# Nanobody substitutions against an acetolactate synthase regulatory subunit

An arginine on a β-strand stood out at the site examined here, a surface of mixed basic, polar and hydrophobic side chains. The target was the acetolactate synthase 2 regulatory subunit from Ectothiorhodospira, and the binder was a 123-residue nanobody. Nothing was measured: the structures were predicted, and every binding outcome was inferred from them.

Target sequence: MNPQFQLLARPADGSLERILRTVRSRGFEVRDMHVRLDDDGHRYHVRLKVAGSRDPAMLARQLEKLCDVEHLAALHTAGAADEPANAPRMAAG

Starting nanobody: EVKLVESGGGLVQPGGSLRLSCAASGGTSDTYSSGWYRQTPGKQRDLVADIYSDGGTDYGDSVKGRFTISRDNTKNTVYLQMNSLKPEDTAVYYCARLSLVPGGGRTVLPVYWGQGTQVTVSS

Here is the predicted structure of the unmutated complex.
Amino acid sequence: MNPQFQLLARPADGSLERILRTVRSRGFEVRDMHVRLDDDGHRYHVRLKVAGSRDPAMLARQLEKLCDVEHLAALHTAGAADEPANAPRMAAG
Amino acid sequence: EVKLVESGGGLVQPGGSLRLSCAASGGTSDTYSSGWYRQTPGKQRDLVADIYSDGGTDYGDSVKGRFTISRDNTKNTVYLQMNSLKPEDTAVYYCARLSLVPGGGRTVLPVYWGQGTQVTVSS
């Protein structure tokens, strides 16, 4: 399973480096990374695909703590124990 | 609360075309991105195409040049035009929407998913 994240980050000095360091320090490897600077918002749009045996939710918590990261979305829930669900309120199955 | 409804899936022969639609209703929050993901048998859900609020797009490598994502903001609908379909495109296709949270900050964005629509490419 290769967890995937989309991040919106301020382009402060070292912001991309801190994201990568966090991934590596938590025992994940970067398999793919796309970065685009947003003209409209002057922000980085980062798509990450990572590999590792640890819980991706732990990595998500660490990435969202970075001061440069404004938003984070975890897109890897398929294949985990949970199926895709609408937003924070799950419909009864 | 945002609801996403996919349509346009079905059975098609190799080389054929389909157009998927994803109509959003409910919430009025701004959208960070909308996209299509697909899940093939035995595999994780993978990116097919994304479209961002600024109009930028991304595509998965295997569909680049064959699929086109677009949107109609007046209908709150995102489309996926799929051309030159191949058997390996057979999958359940899910619409996904990442919404901006007003007053943002360091917030994990909710990902809204549709129910999925089956696309089968078979001779």

Numbering ran sequentially along each chain, without an antibody scheme. Each mutant was made from and compared with the working design, meaning the best nanobody up to that point.

1. L100E+T107V changed two CDR3 residues whose partners were unknown, because the starting nanobody had no reliable placement on the target. For this pair, the model expected binding to fall. The mutant could not be placed either, so no contact explained the decline.

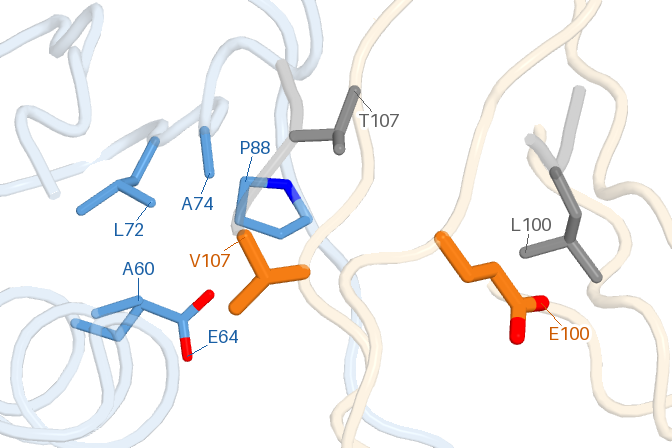
L100E+T107V near target E64, L72 and A74, with the old binder laid onto the new pose, old side chains in gray, new ones in orange and target residues in blue. Dashes in these pictures mark polar contacts in a single prediction; the text follows the consensus of the predictions, so the two can differ.

2. Y32L+R106W removed a ring from CDR1 and traded a CDR3 charge for a large aromatic, again at positions without known partners. With these applied, predicted binding went down. The pose remained uncertain, as did the cause.

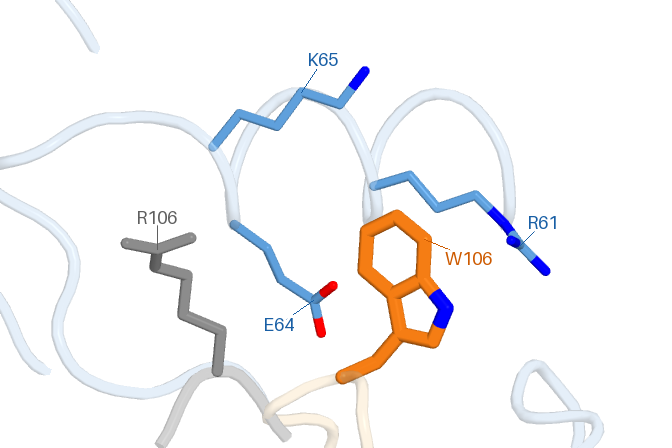
R106W near target R61, E64 and K65, with the old binder laid onto the new pose.

3. D54N+D58Q+Y112I neutralized two CDR2 acids and replaced a CDR3 tyrosine, none with assignable contacts. The takeaway was that modelled binding deteriorated. Losing acids may have been unhelpful against a site rich in arginine, but no dependable structure supported this.

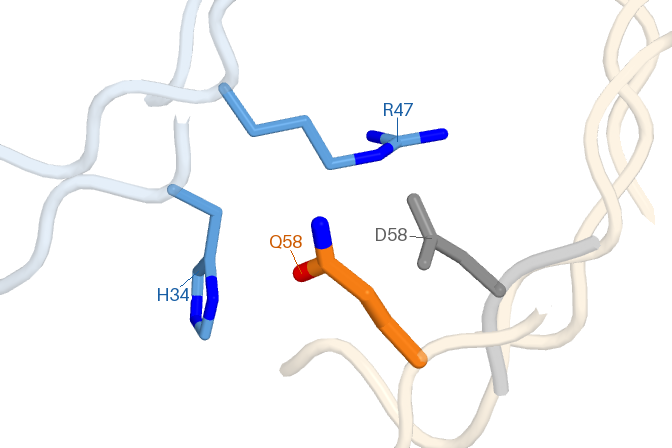
D58Q beside target H34 and R47.

4. S33L+R106W+L109S made two positions more hydrophobic and a third small and polar, with the original contacts unknown. By prediction, the set likely disfavored complex formation. No trustworthy pose emerged to show why.

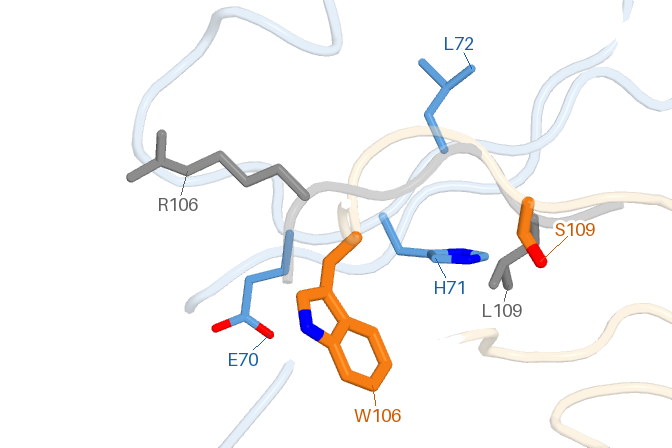
R106W+L109S near target E70, H71 and L72, with the old binder laid onto the new pose.

5. L98W+G105R enlarged two CDR3 residues of the still unplaced nanobody. Afterwards, the computed affinity for the target was lower. The complex stayed unresolved and offered no explanation.

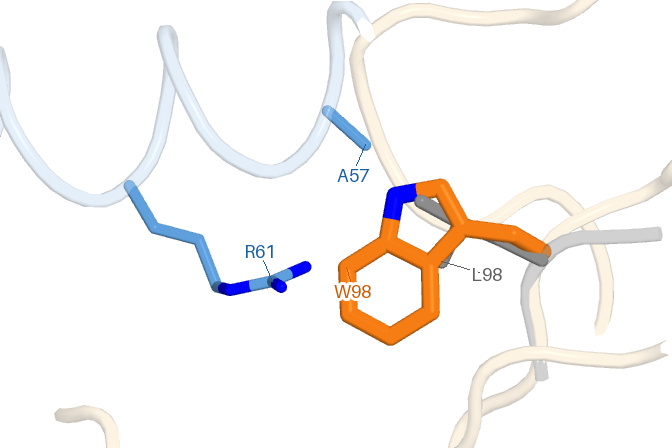
L98W near target A57 and R61, with the old binder laid onto the new pose.

6. Y32N+D54G replaced a CDR1 ring with an amide and removed a CDR2 acid, neither with established partners. Against the working design, the computed outcome was negative for binding. The new contacts were too uncertain to interpret.

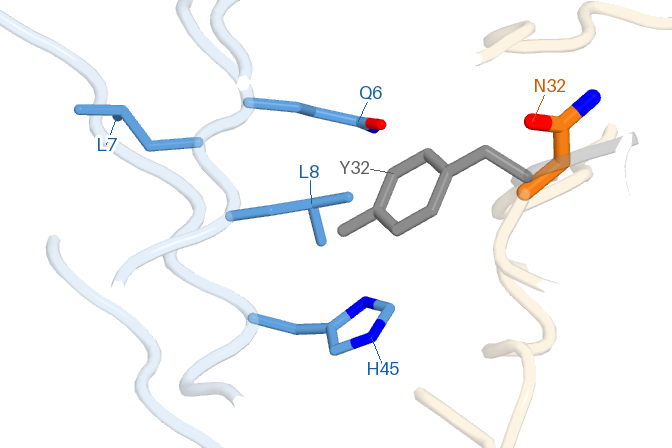
Y32N beside target Q6, L8 and H45.

7. Y52E+G105H put an acid in CDR2 and an imidazole in CDR3, where the old contacts were likewise undefined. The model expected binding to drop. Again there was no settled pose to read, and the starting sequence remained the working design.

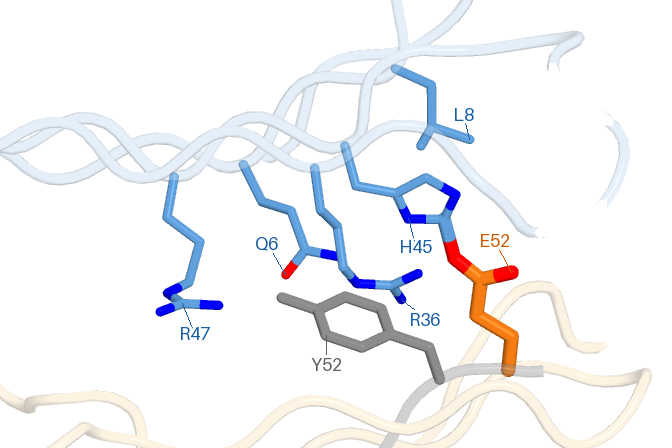
Y52E among target L8, R36, H45 and R47.

8. P110M replaced a CDR3 proline, also of unknown contacts, with a flexible side chain. With it applied, predicted binding went up, and the substitution was carried forward. The nanobody now had a credible pose, although M110 only grazed target P88. So small a contact suggested that the benefit came from freeing the backbone of proline's constraint.

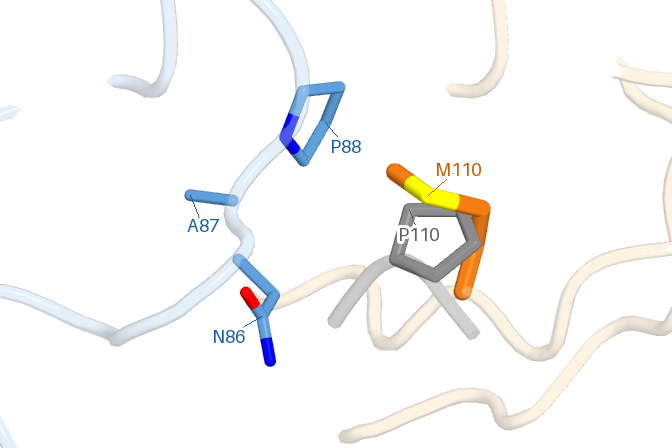
P110M beside target N86, A87 and P88.

9. G103R+V111F changed a CDR3 glycine with no stable target contact and a CDR3 valine that rested on target L75. In the model, the pair likely favored complex formation, and both were kept. F111 covered target Q6, A73 and L75, while R103 found no steady partner. The pose shifted, and binder D54 no longer lay near the like charge of target D38. The ring's broader coverage was a plausible cause, though neither substitution was tested alone.

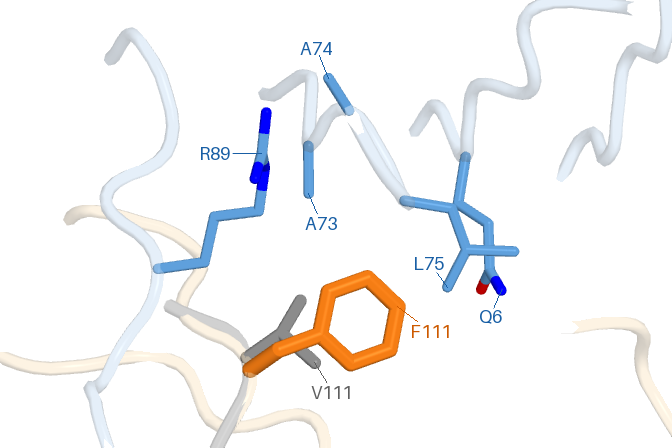
V111F among target Q6, A73, A74 and L75.

10. L109F+M110E altered CDR3 where L109 lay against target L8, H71, L72 and A73, and M110 by now lay along target P88, R89 and M90. After the change, predicted affinity was lower, and the mutant was dropped. F109 kept the same partners, but E110 had no lasting ones. Binder Y37 lost its hydrogen bond to target Q6 and binder D61 approached the like charge of target D32, although binder Y32 gained a hydrogen bond to target H45. The bulkier ring may have disturbed the surrounding fit, but its effect was not isolated.

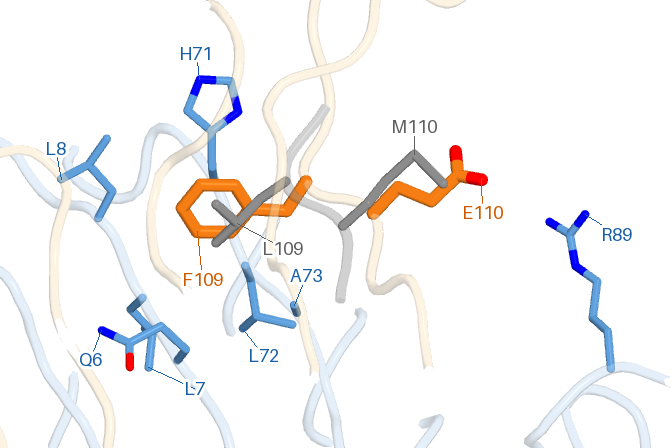
L109F+M110E near target L8, H71, L72, A73 and R89.

11. D50N+D54Y+L109I changed the branching of that leucine and replaced two CDR2 acids. D50 had formed a salt bridge with target R47, and D54 one with target R36 while sitting near the acidic target D39. The computed outcome was strongly negative for binding, and the working design stood. The mutant lost any reliable pose, plausibly because neutral side chains could not replace the two ion pairs.

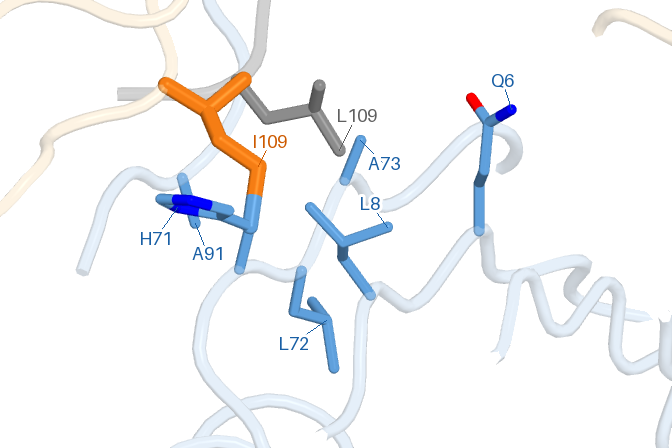
L109I among target L8, H71, L72 and A73.

12. M110E+F111P replaced the methionine on the target's P88 to M90 stretch and the ring over target Q6, A73 and L75. Relative to the working design, the calculation came out negative for binding, so neither was kept. In a shifted pose, E110 had no steady partner and P111 only brushed target A73, A74 and L75. Hydrogen bonds from binder Y37 to target Q6 and binder Y52 to target R47 also disappeared. Proline probably covered too little surface and may have constrained the loop.

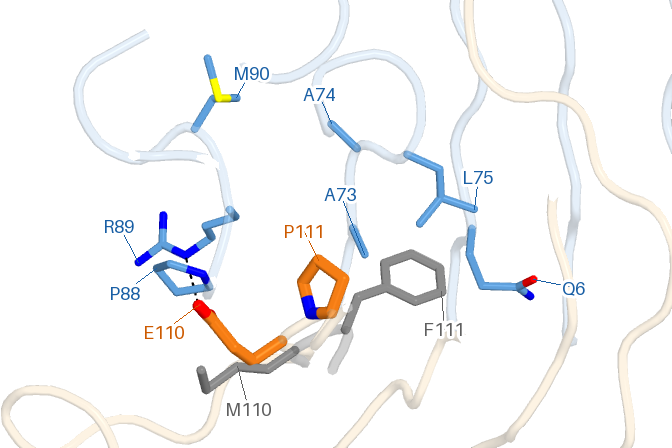
M110E+F111P near target Q6, A73, L75 and P88.

13. Y52W+L109M changed the CDR2 tyrosine that touched target R36 and hydrogen-bonded to target H45 and R47, along with the leucine on the target's L8 patch. The model expected binding to hold about level, and the working design was unchanged. W52 leaned on target L8 and H45 without those hydrogen bonds, M109 kept the leucine's partners, and binder T107 lost a backbone hydrogen bond to target H71. New nonpolar contact may have offset the losses.

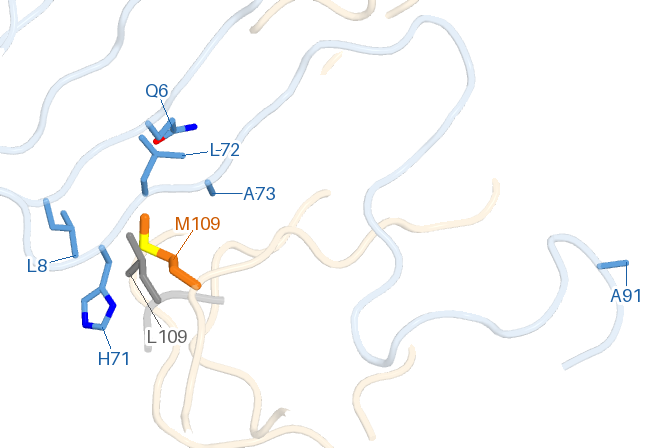
L109M among target L8, H71, L72 and A73.

14. D50M+D54I put hydrophobic side chains in place of the acids paired with target R47 and R36. With these applied, predicted binding went down sharply, and the mutant was discarded. It could no longer be placed with confidence. Since only the acids had changed, at least one evidently mattered, most likely by complementing an arginine's charge.

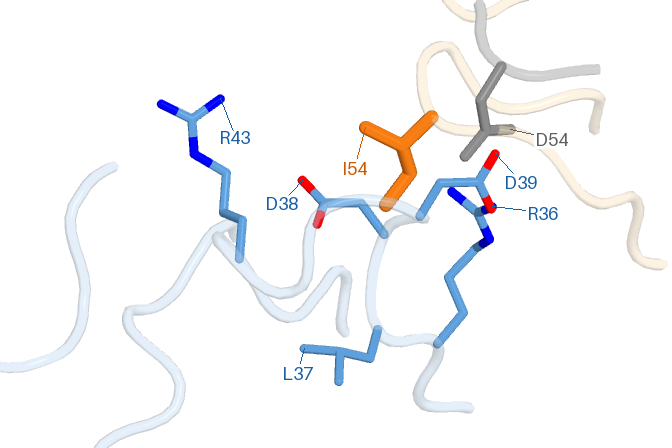
D54I near target R36, D38 and D39, with the mutant laid onto the earlier design's pose.

15. D50Q+L109R neutralized an acid facing target R47 and put a charge where leucine met target L8, H71, L72 and A73. The takeaway was that computed binding deteriorated greatly, so neither was retained. No dependable pose survived. A lost salt bridge, an arginine on a largely nonpolar patch, or both could have been responsible.

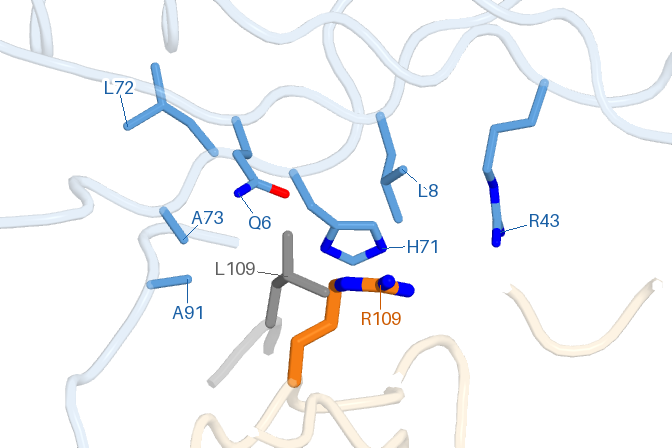
L109R near target L8, H71, L72 and A73, with the mutant laid onto the earlier design's pose.

16. Y32V+M110E shrank the CDR1 residue lying against target L8 and H45 and replaced the methionine along target P88 to M90. According to the prediction, the pair likely favored complex formation, and both entered the working design. V32 retained only L8, E110 had no persistent contact, and binder Y112 left target P88. These losses did not explain the gain. M110E had also appeared in two poorer mutants, so its own contribution remained unclear.

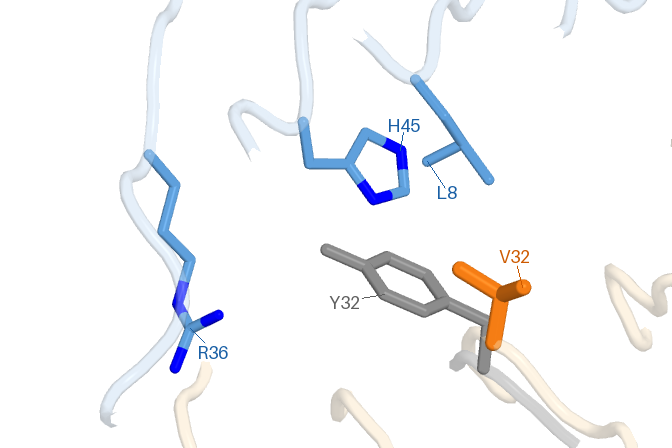
Y32V beside target L8, R36 and H45.

17. T31V+S53K+G56A changed a CDR1 threonine and a CDR2 serine without steady target partners, plus a CDR2 glycine that skimmed target R36. Afterwards, modelled affinity was higher, and all three were kept. The pose shifted and A56 settled against R36, while V31 and K53 stayed unengaged. The added methyl group may have improved the fit to the arginine, but the three effects could not be separated.

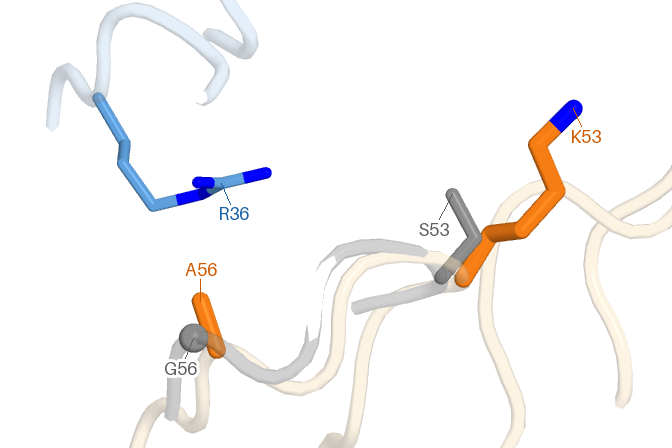
S53K+G56A near target R36.

Mutant 17 was the best design overall, with a confident interface and far better predicted binding than the start. It differed from the start by T31V+Y32V+S53K+G56A+G103R+P110E+V111F.

Final nanobody: EVKLVESGGGLVQPGGSLRLSCAASGGTSDVVSSGWYRQTPGKQRDLVADIYKDGATDYGDSVKGRFTISRDNTKNTVYLQMNSLKPEDTAVYYCARLSLVPRGGRTVLEFYWGQGTQVTVSS

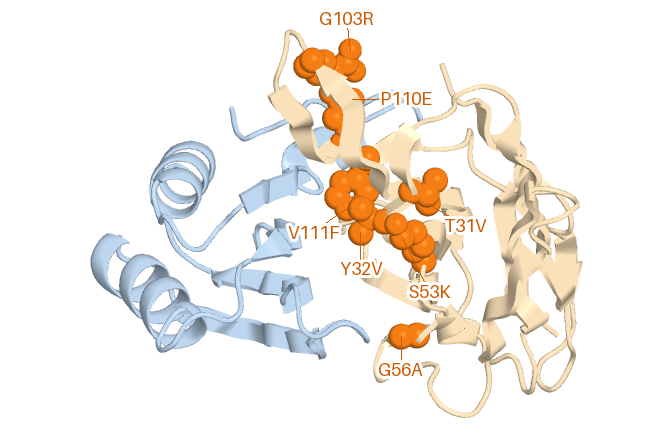
The whole final complex, with the target in pale blue, the binder in pale orange and side chains that differ from the start as orange spheres.

The predictions favored a binder that met the target's arginines with CDR2 acids: D50 and D58 for target R47, and D54 for target R36. Binder Y52 added a hydrogen bond to R47, and the small A56 fitted against R36. The framework contributed polar contacts, with Y37 bonding to target Q6 and R47, and D46 to target Q4 and K49, although these positions were never varied.

On the neighboring strands, the predictions favored hydrophobic CDR3 side chains. Leucine at 109 covered target L8 and H71 to A73, with methionine tolerated alongside Y52W, and phenylalanine at 111 spanned target Q6 and A73 to L75. Binder position 110 did better without proline but needed no steady contact, and valine sufficed at 32. The changes to avoid, all judged from combined substitutions, were removal of the CDR2 acids, a charged or small polar residue at 109, and proline at 111.